Interviewer: The target is a bacterial nitrogenase-associated protein, with this sequence: MANVIFYEKPGCINNTKQKNLLLDAGHDLQVHNLLTTPWTVERLRQFFGTRPIQDWFNPTAPRIKSGEIIPSQLDEETALNLMIADPLLIRRPLIQVNDVCRVGFDLQQIDSWIGLKLQDSVTKDLETCPRS

The starting minibinder is: KLSKFQLALKFYAWIANNFKGKSKKLAKLFNEVSEYFWAYLKKGDYKKAFFVLLKAFKGYANKSQRKKIKRFYKKIKQ

Structure prediction before any mutation:
Amino acid sequence: MANVIFYEKPGCINNTKQKNLLLDAGHDLQVHNLLTTPWTVERLRQFFGTRPIQDWFNPTAPRIKSGEIIPSQLDEETALNLMIADPLLIRRPLIQVNDVCRVGFDLQQIDSWIGLKLQDSVTKDLETCPRS
Amino acid sequence: KLSKFQLALKFYAWIANNFKGKSKKLAKLFNEVSEYFWAYLKKGDYKKAFFVLLKAFKGYANKSQRKKIKRFYKKIKQ
Repeated sequence: MANVIFYEKPGCINNTKQKNLLLDAGHDLQVHNLLTTPWTVERLRQFFGTRPIQDWFNPTAPRIKSGEIIPSQLDEETALNLMIADPLLIRRPLIQVNDVCRVGFDLQQIDSWIGLKLQDSVTKDLETCPRS
Repeated sequence: KLSKFQLALKFYAWIANNFKGKSKKLAKLFNEVSEYFWAYLKKGDYKKAFFVLLKAFKGYANKSQRKKIKRFYKKIKQ
């Protein structure tokens, strides 16, 4: 069982589902508002690892959907400073356990990393939008 | 050399990070001006996108910030 630092958008249905999966697995959560966190370039960079820059961004963010920001055309410094200026651009969730920082919530990757309690009924609930 | 697209976005992020959080007045100004910035950027008019921010925030800049603005200005003019 791990102490999980979880950066979310408050009210996000998917982030709520993800937190419930972590709690059901017996992990302790320390939940933070991603949108109001005072990010630095150095702190934020830790979450993206070796992923290409386009994978760092929330694809549903208005400025991404509109084509106003094209992540594949950005260098690292520009991407991180834009995310600090507009945290809605950051792919969610950001998760830290001990010294390991990761972005996103892939069920297989999280289960392999810290363990989840996955059953057929949980998989079906993720296909439907469960209520909090 | 940076593209004018990326340079305009770097300047947008710098303006946001230096001015948006300083007061309610500057936050409101930033939100209003940003819509013009995005409209110009979407049209590919990167110099106008840059200059709408410059015109709005130049008068609020301290000495150090004015030096940084001059560096951005030199780069957009190249």

Designer: All the complexes discussed here are models, and every binding outcome is a prediction drawn from them, not a measurement.

Interviewer: What happens with F5G and K10A, both in the binder's first helix?

Designer: The variant ranks far lower than the starting design and has no reliable pose. Phe5 originally rests against the target's Gln73, while Lys10 forms salt bridges with target Asp75 and Glu77 and a hydrogen bond to Thr78. Glycine and alanine cannot replace those interactions, though either loss could be responsible.

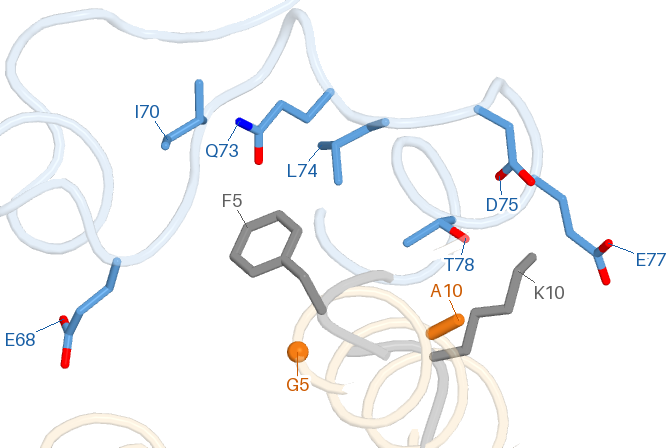
F5G and K10A near target Gln73, Asp75, Glu77 and Thr78, with old side chains gray, new ones orange and target residues blue. Dashes in these pictures mark polar contacts in a single prediction; only those that persist from model to model count as bonds in the text.

Interviewer: And L9I in the first helix, with W38Q in the second?

Designer: That is a much poorer predicted binder, with no dependable placement. Leu9 touches the target's Leu82, and Trp38 lies across target Arg63, Glu68 and Ile69. Isoleucine changes the branching and glutamine gives up a broad aromatic surface, but their effects cannot be separated.

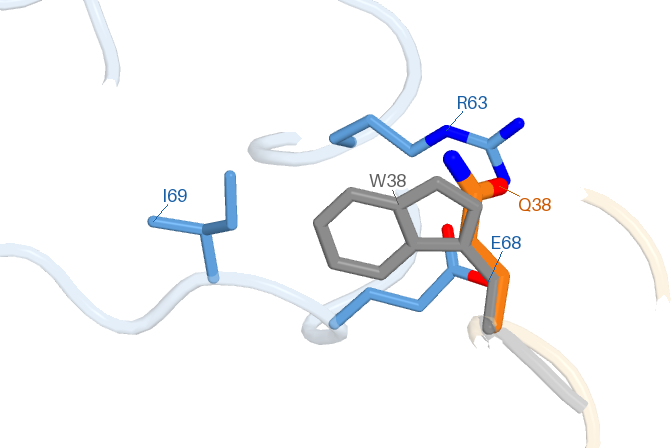
W38Q overlaid on the earlier pose, beside target Arg63, Glu68 and Ile69.

Interviewer: How about F5R with K42R?

Designer: The modelled interaction gets stronger, and this becomes the incumbent. Where Phe5 leaned on the target's Gln73, Arg5 hydrogen-bonds to the backbone of target Gly67 and Glu68. Arg42 keeps the lysine's contact with Glu68 and adds a salt bridge, despite the target's positive Arg63 nearby. The binder's Gln6 loses its contacts with target Leu74 and Asp75. Arginine's several hydrogen-bond donors plausibly suit this acidic loop, but the credit belongs to the pair for now.

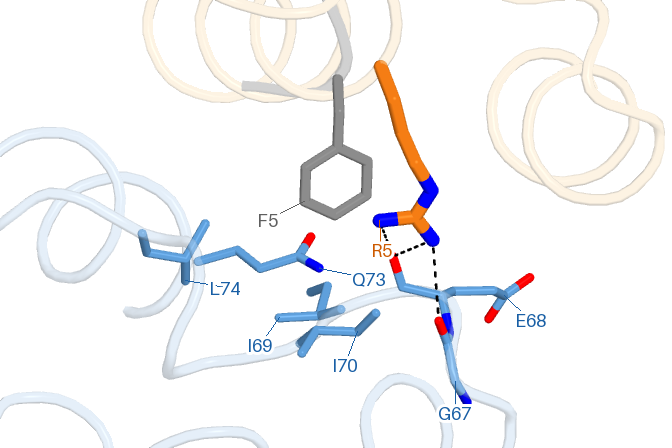
F5R beside target Gly67, Glu68 and Gln73.

Interviewer: What do Y12M and A16H do in the first helix?

Designer: They rank far below the incumbent, and the pose becomes uncertain. Tyr12 sits against the target's Leu82, and Ala16 against its Ala85. Losing a ring at one position or crowding the other with histidine could each spoil that close fit.

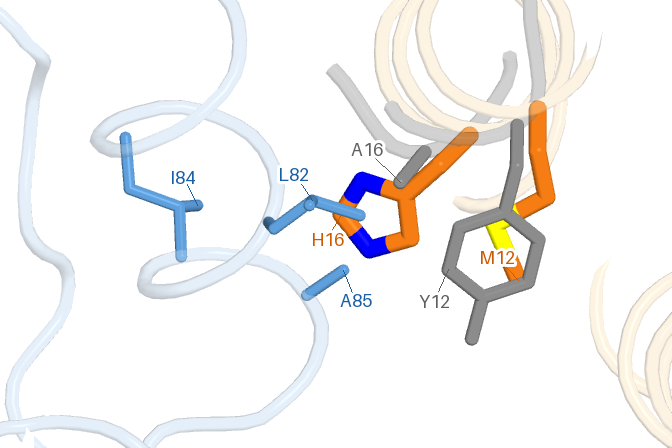
Y12M and A16H near target Leu82, Ile84 and Ala85.

Interviewer: What about L41N alone, in the second helix?

Designer: It is a poorer predicted binder. Either side chain only grazes the target's Glu68, so the local contact explains little. Elsewhere, Arg5 gains contact with target Ile70, but two salt bridges disappear: binder Lys10 to target Glu77, and binder Glu35 to target Arg63. Leucine may help indirectly by steadying the helix.

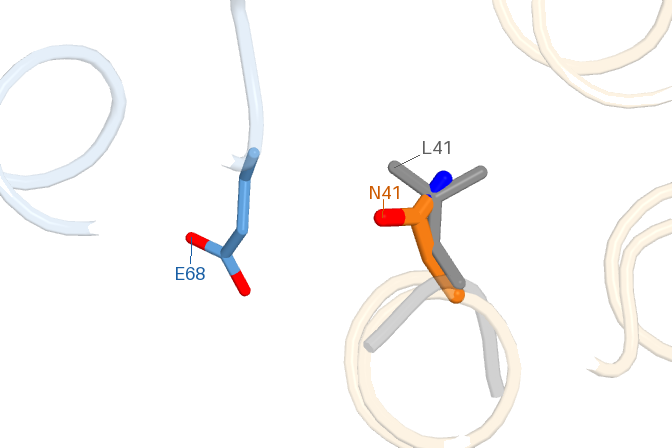
L41N next to target Glu68.

Interviewer: How does A13I fare in the first helix?

Designer: The modelled interaction gets much weaker, leaving no trustworthy pose. Ala13 fits against the target's Asn81 and Leu82, both on a helix. I infer that there is too little room between the helices for a bulky, branched side chain.

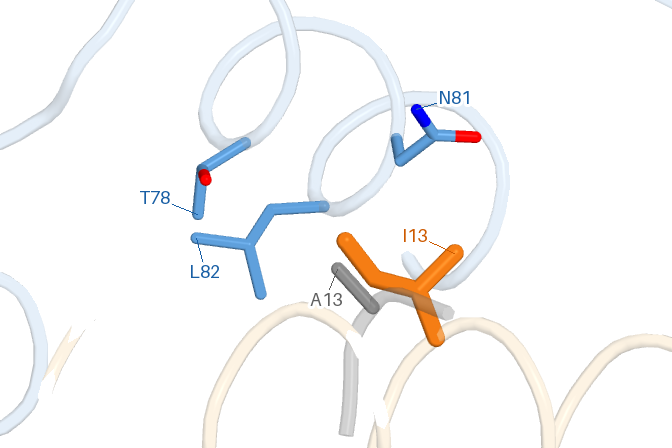
A13I facing target Thr78, Asn81 and Leu82.

Interviewer: And L9V?

Designer: This ranks far higher and takes over as the incumbent. Leu9 by now only brushes target Glu68, Thr78 and Leu82, and Val9 is similarly light on Leu74, Thr78 and Leu82. Nearby, binder Gln6 gains contact with target Gln73 and binder Ala13 with Thr78, while Ala16 leaves Ala85. The shorter nonpolar side chain may let the helix settle better, although the contacts hardly explain so large a gain.

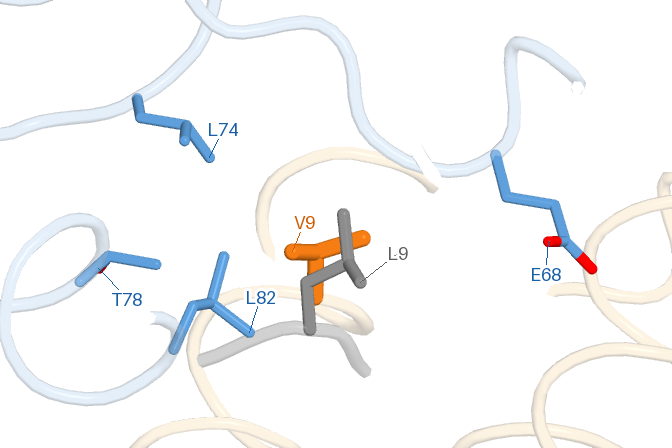
L9V among target Glu68, Leu74, Thr78 and Leu82.

Interviewer: What does V9E do at that same position?

Designer: It makes a far poorer predicted binder, which the model cannot place with confidence. Valine sits near the target's Leu74 and Leu82. Glutamate would bring a longer, charged group into that greasy spot, probably at the cost of shedding water and approaching the target's acidic Glu68.

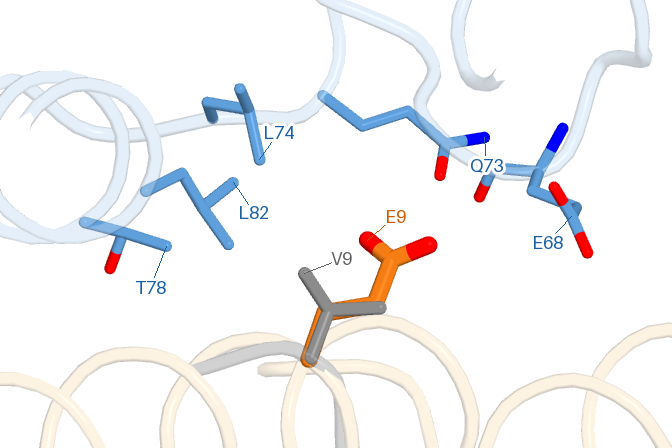
V9E overlaid on the earlier pose, near target Glu68, Leu74 and Leu82.

Interviewer: What comes of combining A13L with W38F?

Designer: The ranking drops steeply, and no convincing pose emerges. Leucine adds bulk where Ala13 meets target Thr78, Asn81 and Leu82, while phenylalanine offers less surface than Trp38 to target Arg63, Glu68 and Ile69. Crowding would fit the A13I result, but the smaller ring may also contribute.

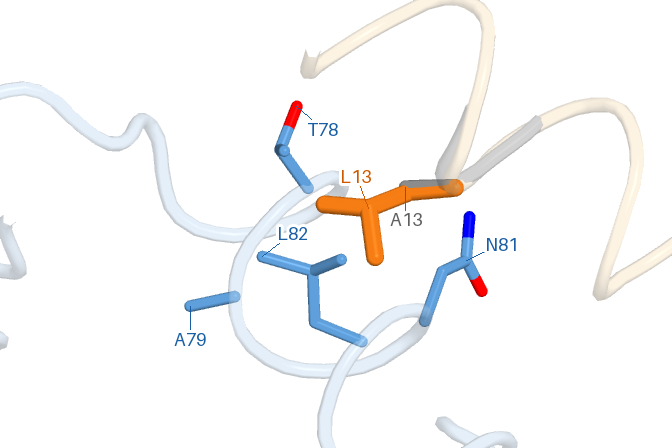
A13L overlaid on the earlier pose, facing target Thr78, Asn81 and Leu82.

Interviewer: And A13G by itself?

Designer: It is a better predicted binder and the new incumbent. Gly13 gives up alanine's contact with target Thr78 and only skims Asn81 and Leu82. However, the binder's Tyr12 and Ala16 now meet target Ala85, and its Lys20 adds a hydrogen bond to the backbone of Ile84. Arg5 loses its bond to target Gly67, and Gln6 lets go of Gln73. Glycine usually destabilizes a helix, but here it seems to let this stretch draw closer to the target.

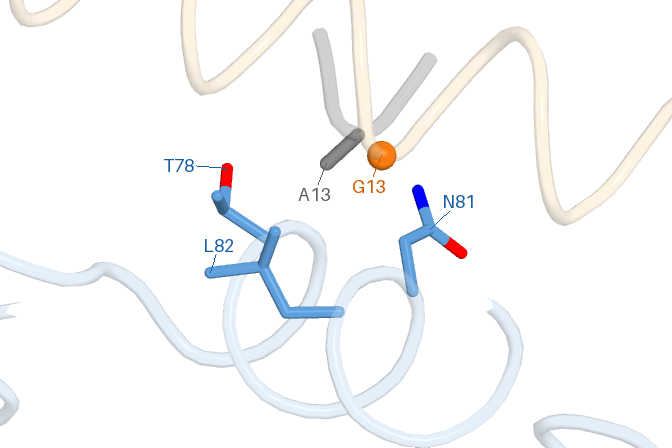
A13G opposite target Thr78, Asn81 and Leu82.

Interviewer: How does K10R compare?

Designer: It ranks lower. Lys10 bridges to both Asp75 and Glu77 on the target, whereas Arg10 keeps only the Asp75 bridge and leans on Thr78. The charge is unchanged, so lysine's compact tip probably fits better between the two acids.

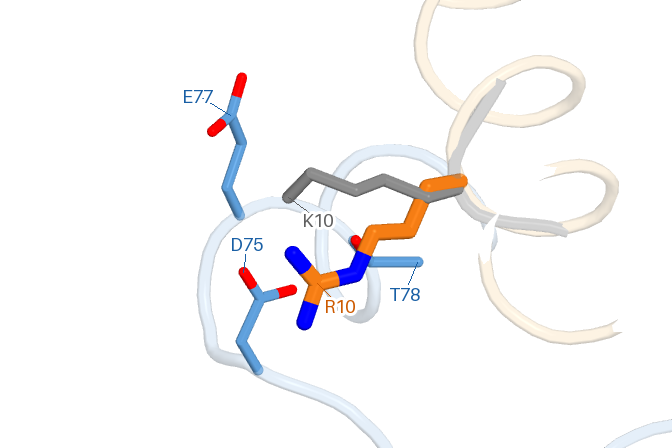
K10R with target Asp75, Glu77 and Thr78.

Interviewer: What about K20R in the first helix and F30I in the second?

Designer: Together they weaken the modelled interaction. Lys20 hydrogen-bonds to the backbone of target Ile84 and Ala85, but Arg20 scarcely reaches Ala85. Phe30 rests on Ala85, while Ile30 makes no lasting contact. Binder Tyr12 and Ala16 also leave Ala85, although Arg5 and Gln6 regain their bonds to target Gly67 and Gln73. The grip around Ala85 seems to loosen, through either mutation or both.

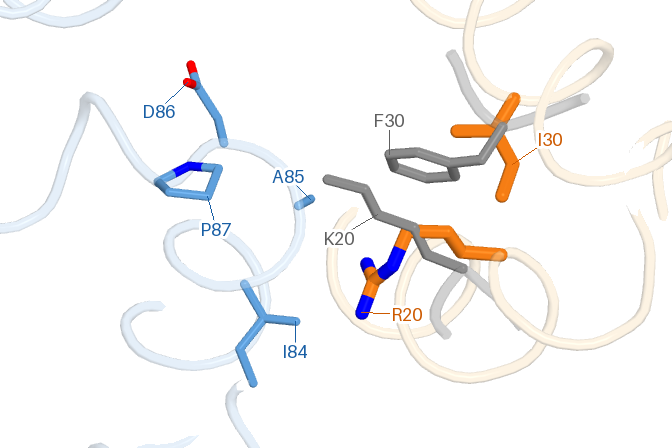
K20R and F30I around target Ile84, Ala85 and Asp86.

Interviewer: And K20L alone?

Designer: That variant falls far below the incumbent and lacks a reliable pose. The target's Ile84 and Ala85 lie at the end of a helix, where exposed backbone carbonyls typically welcome a positive hydrogen-bond donor. Leucine's side chain cannot donate, which probably accounts for the loss.

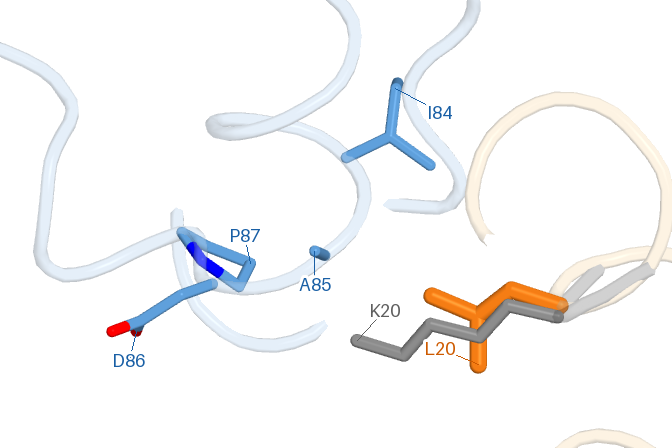
K20L overlaid on the earlier pose, near target Ile84, Ala85 and Asp86.

Interviewer: What happens when R42K restores the original lysine?

Designer: The ranking is essentially unchanged, and the incumbent keeps Arg42. Lys42 has no steady contact, so the salt bridge to target Glu68 goes, as does binder Glu35's bridge to target Arg63. Relief from the like charge of Arg63 may compensate. This suggests that F5R drove the earlier paired gain, though the design has changed since.

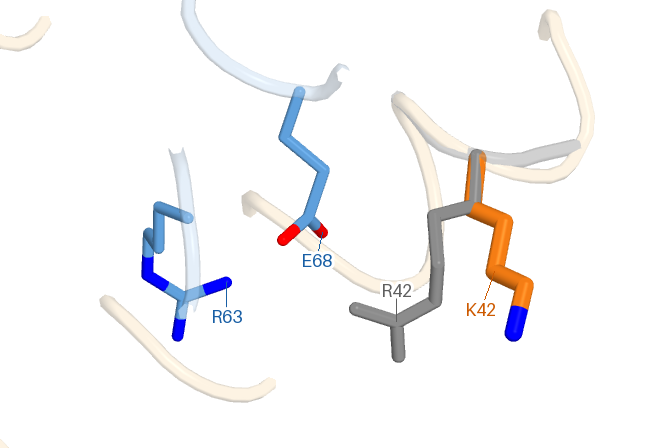
R42K near target Arg63 and Glu68.

Interviewer: How does K20Y do?

Designer: It gives a poorer predicted binder, in a different pose. Instead of bonding to the backbone of target Ile84 and Ala85, Tyr20 touches target Pro10 and hydrogen-bonds to Asn33. An uncharged ring apparently cannot take over lysine's role at the original site.

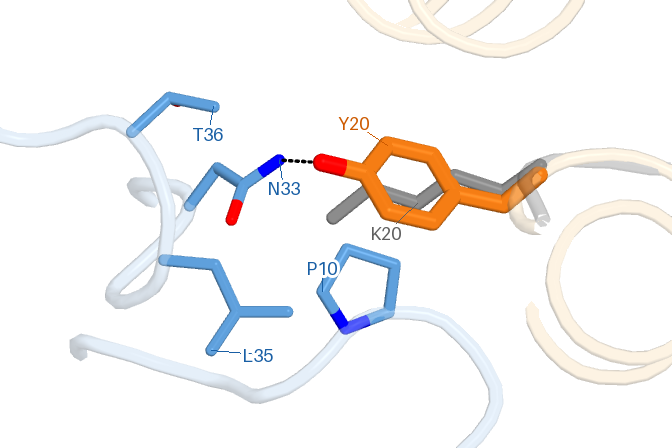
K20Y with the old binder overlaid on the new pose, near target Pro10 and Asn33.

Interviewer: What is the effect of Y12H?

Designer: The modelled interaction becomes much weaker. Tyr12 covers the target's Leu82 and Ala85, whereas His12 makes only glancing contact with them. Arg5 regains its bond to target Gly67, but the smaller, more polar ring seems a poor match for this hydrophobic patch.

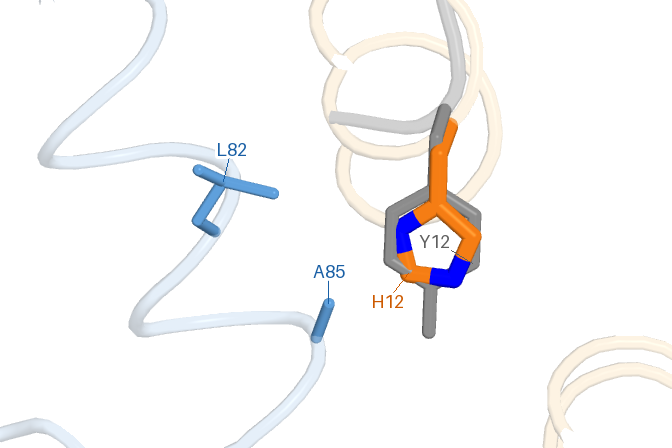
Y12H against target Leu82 and Ala85.

Interviewer: And Y12F?

Designer: It ranks lower, though the drop is smaller than with histidine. Phe12 keeps target Leu82 but loses Ala85. Binder Ala16 also leaves Ala85, and Lys20 loses its bond to Ile84, while Arg5 and Gln6 recover their bonds to target Gly67 and Gln73. Tyrosine's extra reach may help hold the helix toward Ala85.

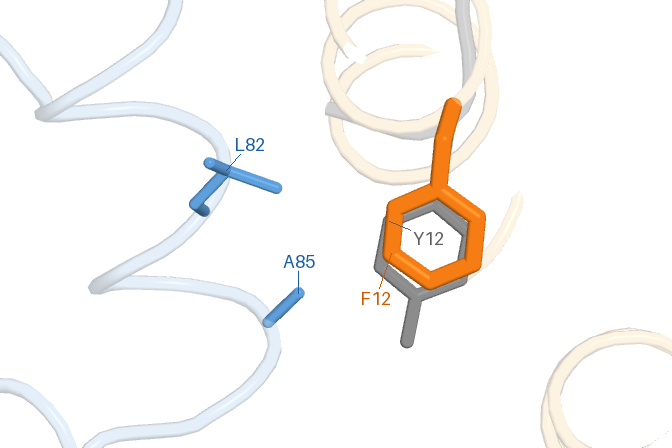
Y12F against target Leu82 and Ala85.

Interviewer: What does G13H give?

Designer: A far poorer predicted binder, with no settled pose. Gly13 lies just off the target's Asn81 and Leu82, and a ring there would probably push the helices apart. That agrees with every enlargement tried at this position.

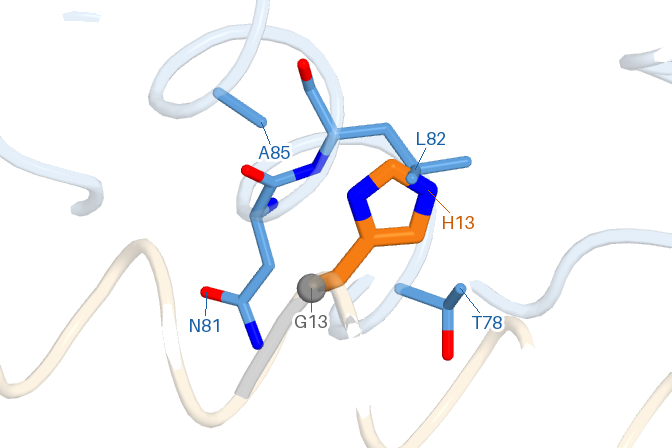
G13H overlaid on the earlier pose, facing target Thr78, Asn81, Leu82 and Ala85.

Interviewer: And F30I together with W38Q?

Designer: The pair ranks far lower, and its placement is uncertain. It removes two aromatic contacts from the second helix, Phe30 on target Ala85 and Trp38 on target Arg63, Glu68 and Ile69. Both rings may matter, but neither is ever changed alone.

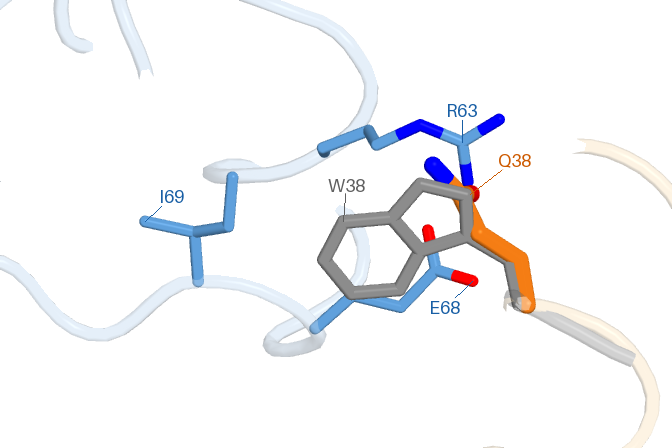
W38Q overlaid on the earlier pose, near target Arg63, Glu68 and Ile69.

Interviewer: Which design comes out best overall?

Designer: The one carrying F5R, L9V, A13G and K42R, which ranks far higher than the start and has a confidently modelled interface. Its sequence is: KLSKRQLAVKFYGWIANNFKGKSKKLAKLFNEVSEYFWAYLRKGDYKKAFFVLLKAFKGYANKSQRKKIKRFYKKIKQ

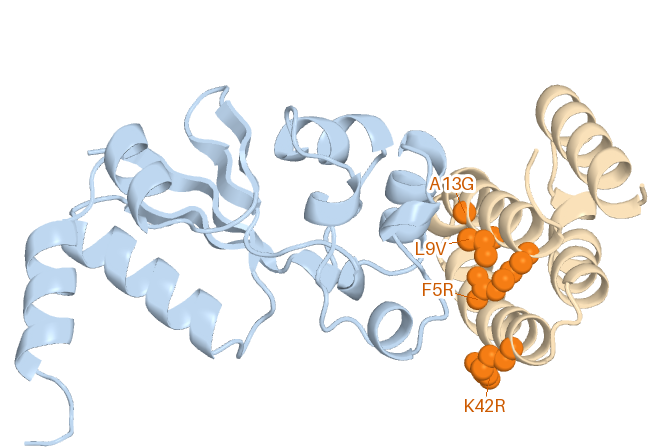
The final complex, with the target pale blue, the binder pale orange and the side chains that differ from the start as orange spheres.

Interviewer: What does this target want from a binder?

Designer: The predictions favor a close fit along the target helix bearing Asn81, Leu82 and Ala85. On the binder, that means a small nonpolar valine at 9, glycine at 13 and tyrosine at 12, with Ala16, Asn17 and Phe30 completing the contact. Lysines flank this patch, Lys10 pairing with target Asp75 and Glu77, and Lys20 bonding to the backbone of Ile84 and Ala85.

At the target's Glu68 loop, they favor Arg5 reaching the backbone and probably the broad ring of Trp38, although the evidence for both comes from paired mutations. Binder Glu35 pairs with target Arg63, position 42 accepts arginine or lysine, and leucine is preferred to asparagine at 41.

The changes to avoid, by these predictions, are bulk at 13, a negative charge at 9, a smaller ring at 12 and replacing either flanking lysine, even with arginine at 10.